The target is pyrin domain-containing protein 1-like from Latimeria chalumnae: MDKPIKHILYNILSELTGSEPKTFKWMLQDLKVKDGYRNILKGELEEADKCDLTDLLISYYPGGYAAEVMKNVLDVINKKDLAAKLNEEVQRGVNTSSTAT

The starting binder is a nanobody, numbered sequentially along its chain: DVQLQESGGGLVQAGGSLRLSCAASGSIFSLNVLGWWRQAPGKEREFVARILSSGRIKLADSVKGRFTISIDSAENTLALQMNRLKPEDTAVYYCFAVAGLHYWGQGTQVTVSS

All structures and outcomes here are computed predictions, and none comes from an experiment.

How does the starting nanobody respond to L52P/F96L/L101F, in CDR2 and CDR3?

Result: The variant is a far poorer predicted binder and cannot be placed reliably on the target. The original side chains meet the target's D55, L41 and G36/R38, respectively, and any of the swaps could be responsible. The starting sequence remains the working design, which changes only when a variant improves on it.

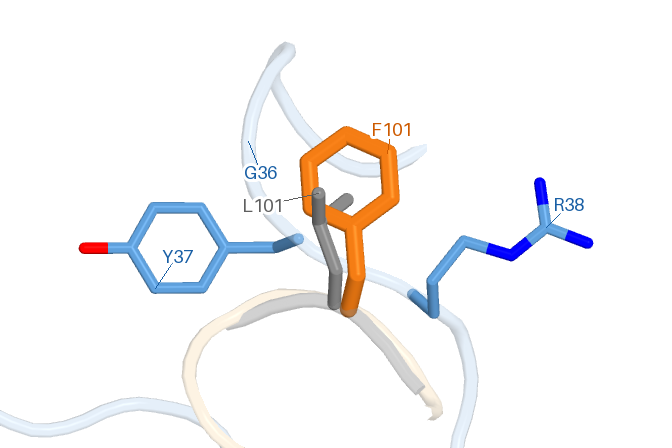
L101F is shown near target G36, Y37 and R38, with the old side chain gray, the new one orange and target residues blue. Dashes in these pictures mark polar contacts in a single prediction; the description keeps to bonds found in a majority of the models.

What does F96I, in CDR3, do alone?

Result: It is predicted to be very harmful, leaving no dependable binding mode. The binder's F96 rests against target L41, and a shorter, branched isoleucine probably cannot replace the ring's broad hydrophobic face.

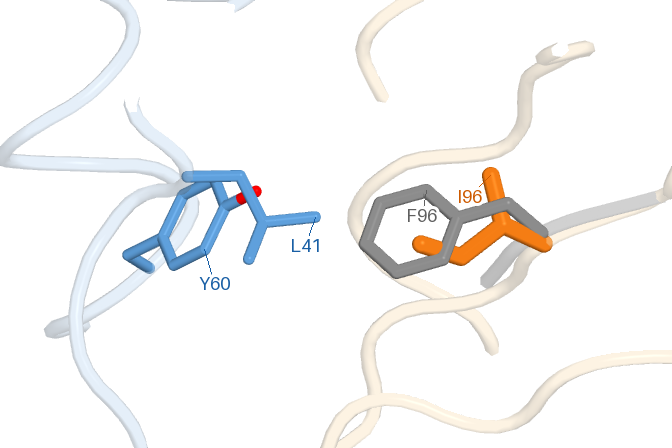
F96I is overlaid on the earlier pose, near target L41 and Y60.

What follows from G100Y, also in CDR3?

Result: A much poorer predicted binder emerges, its placement uncertain. The binder's G100 forms a backbone-to-backbone hydrogen bond with target R38, which may depend on glycine's small size and flexibility.

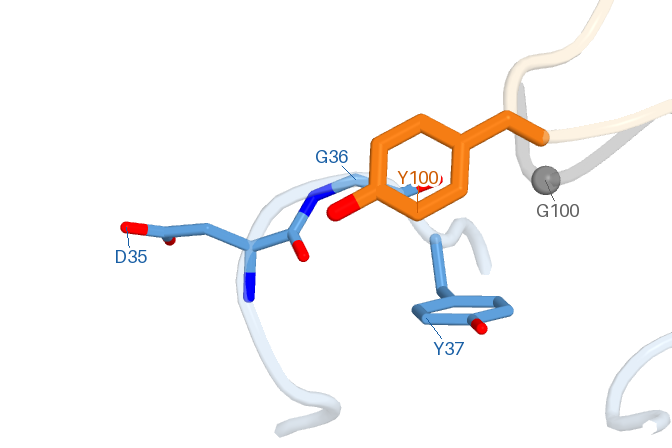
G100Y is superimposed on the earlier pose, beside target D35, G36 and Y37.

How does R50P/L52M/L101F, across CDR2 and CDR3, fare?

Result: The combination is predicted to be very harmful, and no reliable complex forms. The binder's R50 only grazes target E44, D52 and L56, but proline could distort its strand. Altered contacts with target D55, G36 or R38 could also contribute.

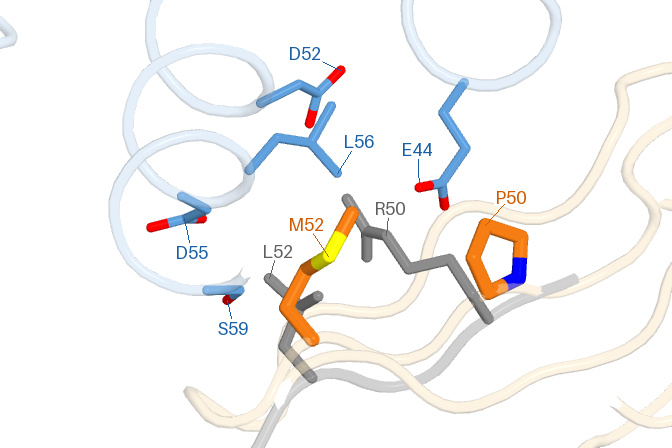
L52M and R50P are overlaid on the earlier pose, near target E44, D52, D55 and L56.

What is the effect of N32I, in CDR1?

Result: This variant is a far poorer predicted binder, with no settled position. The binder's N32 hydrogen-bonds to the backbone of target S59, which an isoleucine side chain cannot do.

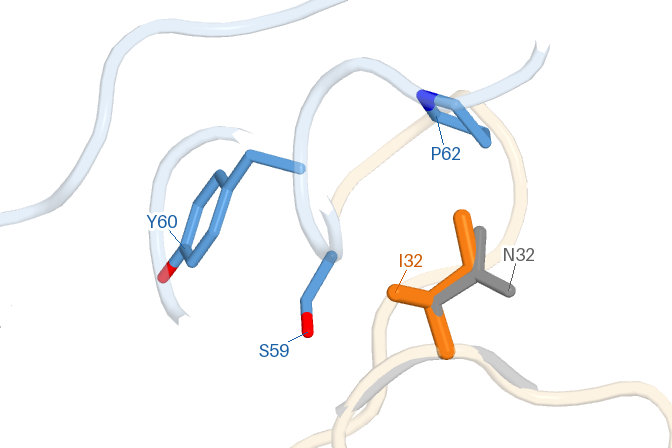
N32I is placed on the earlier pose, by target S59, Y60 and P62.

What happens with N32V/R50Y/L52I, in CDR1 and CDR2?

Result: These swaps are predicted to be very harmful, leaving the pose unresolved. Valine also lacks the amide that bonds to target S59, though the CDR2 changes near target D52 and D55 may share the blame.

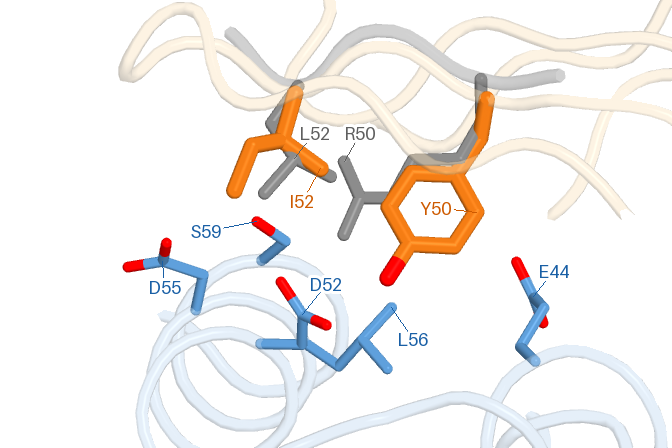
R50Y and L52I appear with target E44, D52, D55, L56 and S59.

How does V33I/S54N/L101R, with a swap in each CDR, compare?

Result: It is a better predicted binder and becomes the working design. The larger I33 keeps valine's contact with target Y60 and also reaches S59, while the binder's N54 brushes target K6 and D55. The salt bridge to target D52 passes from the binder's R56 to its R50. The new R101 sits near the like charge of target R38, so the gain may come despite it, but no swap is tested separately.

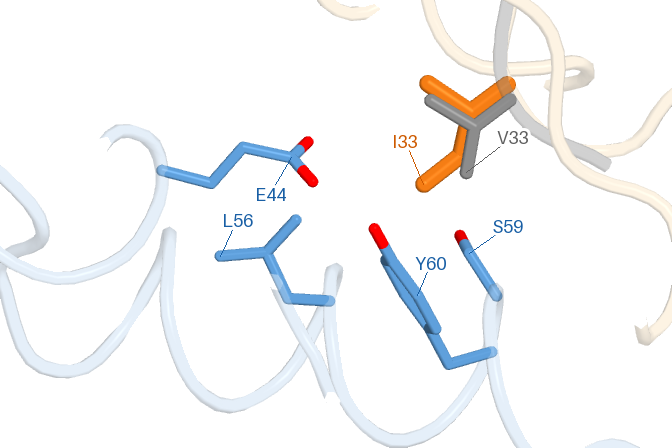
V33I is shown among target E44, L56, S59 and Y60.

What does N32L do to this design's CDR1?

Result: The swap is predicted to be harmful. Leucine still touches target S59 but loses the hydrogen bond to its backbone, suggesting that similar size is not enough.

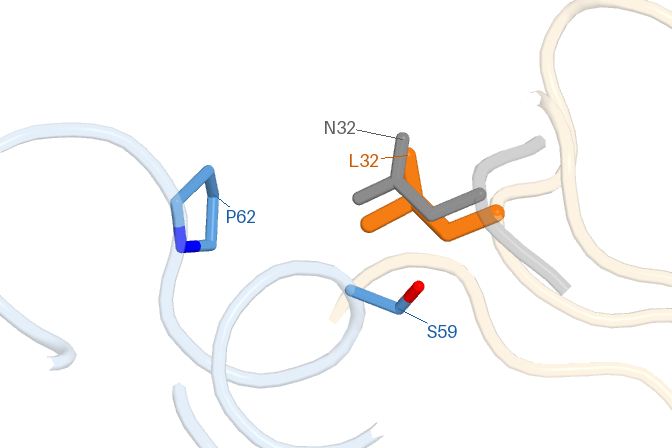
N32L is drawn beside target S59 and P62.

What about L31F, next door in CDR1?

Result: The variant is a far better predicted binder and takes over as the working design. Neither leucine nor phenylalanine makes lasting contact with the target here. Elsewhere, the binder's R50 now lies against target L56, and its F96 against target E44. The ring may help shape the loop, but direct contacts do not explain the gain.

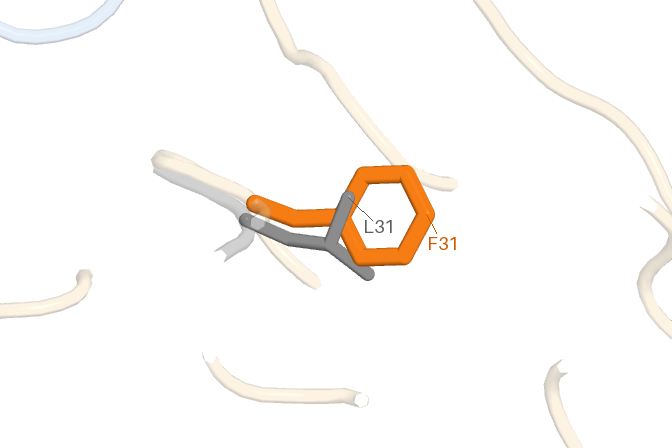
L31F is shown with no target residue close enough to draw.

How does R56K, in CDR2, turn out?

Result: A poorer predicted binder results. Like arginine, lysine touches target D55, forms a salt bridge with it and sits near the positive target K6. The contacts leave the drop unexplained, although arginine's broader charged group may suit the site better.

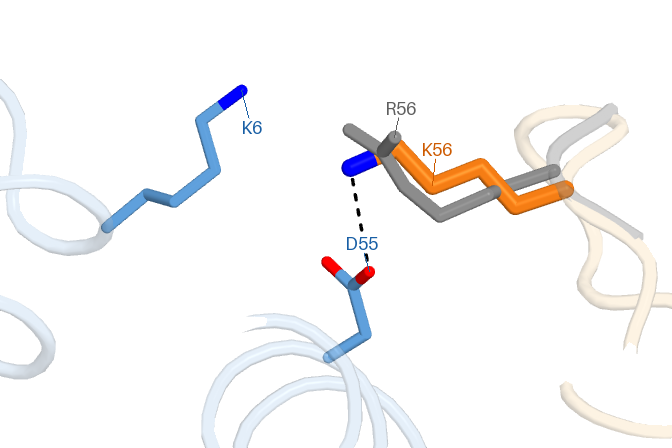
R56K appears with target K6 and D55.

What comes of N32Y/K58S, in CDR1 and CDR2?

Result: The pair is predicted to be very harmful, with no trustworthy pose. It removes the amide that bonds to target S59, along with the lysine that forms a salt bridge with target D52 and a hydrogen bond to the backbone of target E47. Either loss could matter.

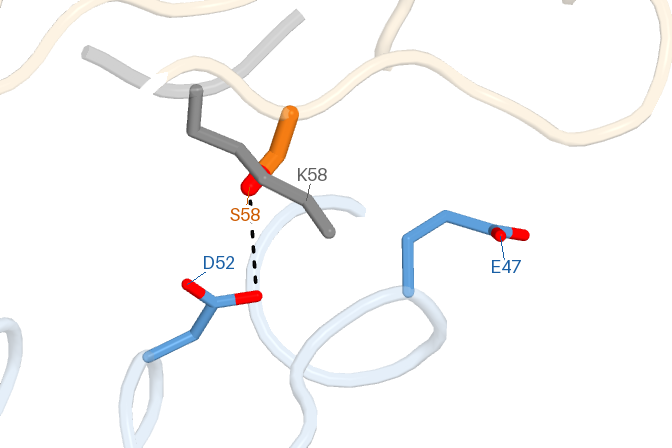
K58S is shown near target E47 and D52.

How does K58G/R101K, in CDR2 and CDR3, perform?

Result: It is a much poorer predicted binder. Glycine gives up the lysine's links to target E47 and D52, and the binder's K101 only skims target G36 and R38. The binder's N32 also loses its bond to target S59. Removing K58 is a plausible cause, though it is not isolated.

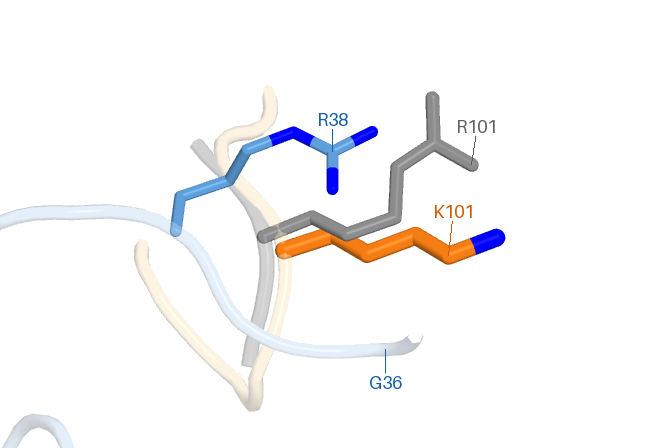
R101K is drawn next to target G36 and R38.

What does F96I do in the present working design?

Result: Again it is predicted to be very harmful, and the binder has no reliable placement. The ring now meets both L41 and E44 of the target, and the improvements elsewhere apparently cannot make up for its removal.

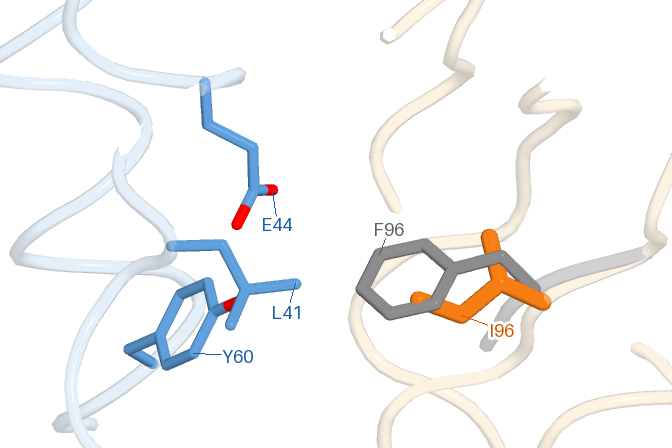
F96I is overlaid on the earlier pose, near target L41, E44 and Y60.

Where does L52Y/R101L, in CDR2 and CDR3, lead?

Result: This variant is a better predicted binder and is the new working design. Tyrosine keeps leucine's contact with target D55, extends to target L56 and hydrogen-bonds to the backbone of target D52. Restoring the binder's L101 removes a positive charge beside target R38 and recovers contact with G36. The binder's R50 and N54 also gain hydrogen bonds, to the target's E44 backbone and D55 respectively. Either swap, or both, could supply the benefit.

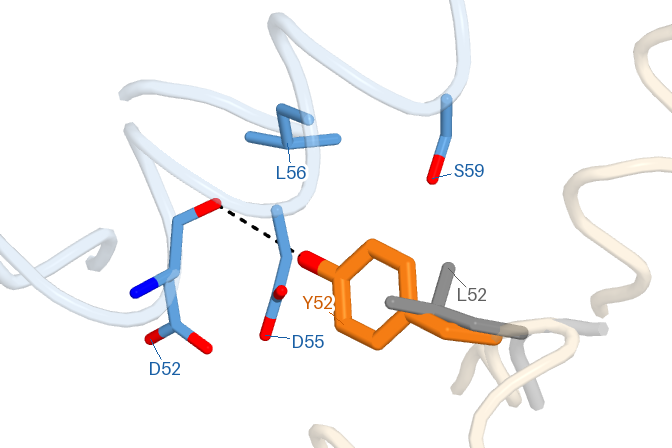
L52Y is shown with target D52, D55, L56 and S59.

What is the outcome of N32D, in CDR1?

Result: The change is predicted to be very harmful. Aspartate has asparagine's shape and still touches target S59, but it lacks the hydrogen-bond donor and loses the backbone bond, the likely cause. The binder's Y52 also loses its bond to target D52.

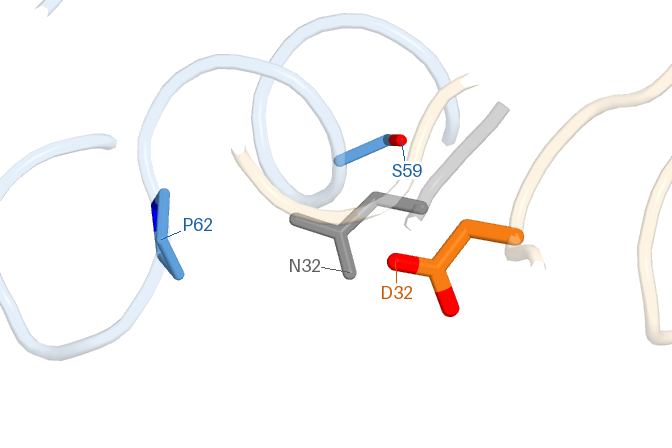
N32D appears beside target S59 and P62.

How does I33H/V98F/G100Y, in CDR1 and CDR3, compare?

Result: It is a poorer predicted binder. The binder's H33 gains hydrogen bonds to target E44 and S59, and its F98 reaches target R38 while still touching Y60. However, its Y100 loses glycine's backbone bond to target R38, and binder F47, F96 and L101 lose contact with target G43, E44 and G36, respectively. These losses seem to outweigh the additions.

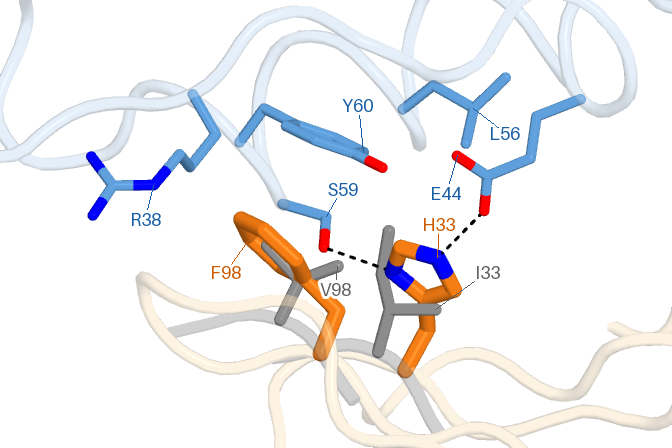
I33H and V98F are drawn among target R38, E44, L56, S59 and Y60.

What does R50G/Y52F/L59E do in CDR2?

Result: The set is predicted to be very harmful, leaving the binding mode undefined. It deletes the arginine side chain lying by target E44 and L56, and the hydroxyl that probably bonds to the target's D52 backbone. It also puts a negative charge near target E47. These effects cannot be separated.

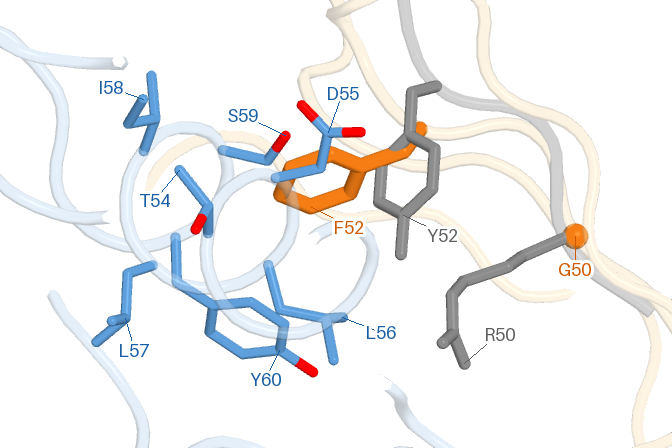
Y52F and R50G are superimposed on the earlier pose, near target D55, L56, S59 and Y60.

What happens with R56W/G100W/H102F, in CDR2 and CDR3?

Result: A far poorer predicted binder results, with no credible placement. The binder's R56 forms salt bridges with target D52 and D55, its G100 bonds to the target's R38 backbone, and its H102 hydrogen-bonds to target Y60 and the N39 backbone. Bulky, largely nonpolar rings probably disrupt these links, though no single swap can be blamed.

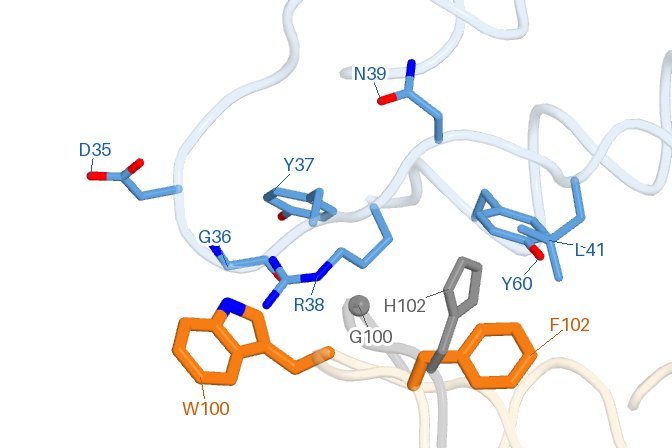
H102F and G100W are overlaid on the earlier pose, near target R38, N39, L41 and Y60.

How does N32D/R56F, in CDR1 and CDR2, fare?

Result: The pair is predicted to be very harmful, and the pose is uncertain. N32D is already costly alone, and phenylalanine cannot form arginine's salt bridges with target D52 and D55.

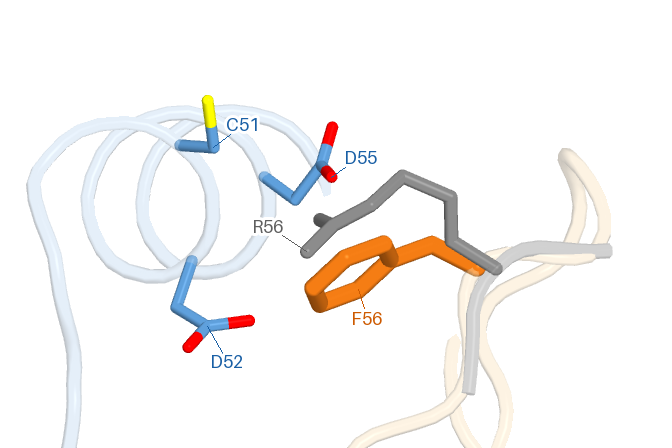
R56F is placed on the earlier pose, by target C51, D52 and D55.

The best design carries L31F/V33I/L52Y/S54N and is a far better predicted binder than the start, with a confidently modelled interface: DVQLQESGGGLVQAGGSLRLSCAASGSIFSFNILGWWRQAPGKEREFVARIYSNGRIKLADSVKGRFTISIDSAENTLALQMNRLKPEDTAVYYCFAVAGLHYWGQGTQVTVSS

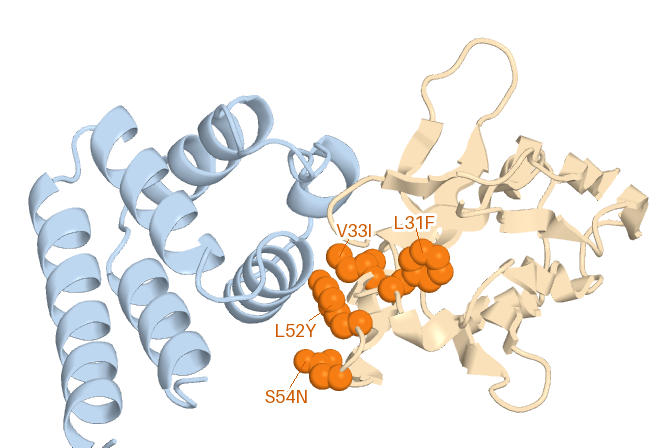
The final complex shows the target in pale blue, the binder in pale orange and side chains that differ from the start as orange spheres.

The predictions favor a binder that combines hydrophobic contact with well-placed polar groups. Around target L41, they favor aromatic side chains: the binder's F96, alongside framework W37 and W104. The target's acidic D52 and D55 suit the binder's positive R56 and K58, while target S59 calls for a hydrogen-bond donor, with asparagine preferred at binder position 32. The loop at target R38 and N39 suits the binder's G100, an uncharged L101 and H102. Phenylalanine at binder position 31 helps, apparently indirectly. The binder's I33 against target Y60, and its Y52 and N54 by target D55, are favored too, although each arrives with other swaps.

The predictions argue against hydrophobic or acidic residues at binder position 32, replacing the ring at 96 with a branched side chain, adding bulk at 100, and removing the positive charges that face the target's aspartates. Even exchanging the binder's R56 for lysine carries a predicted cost.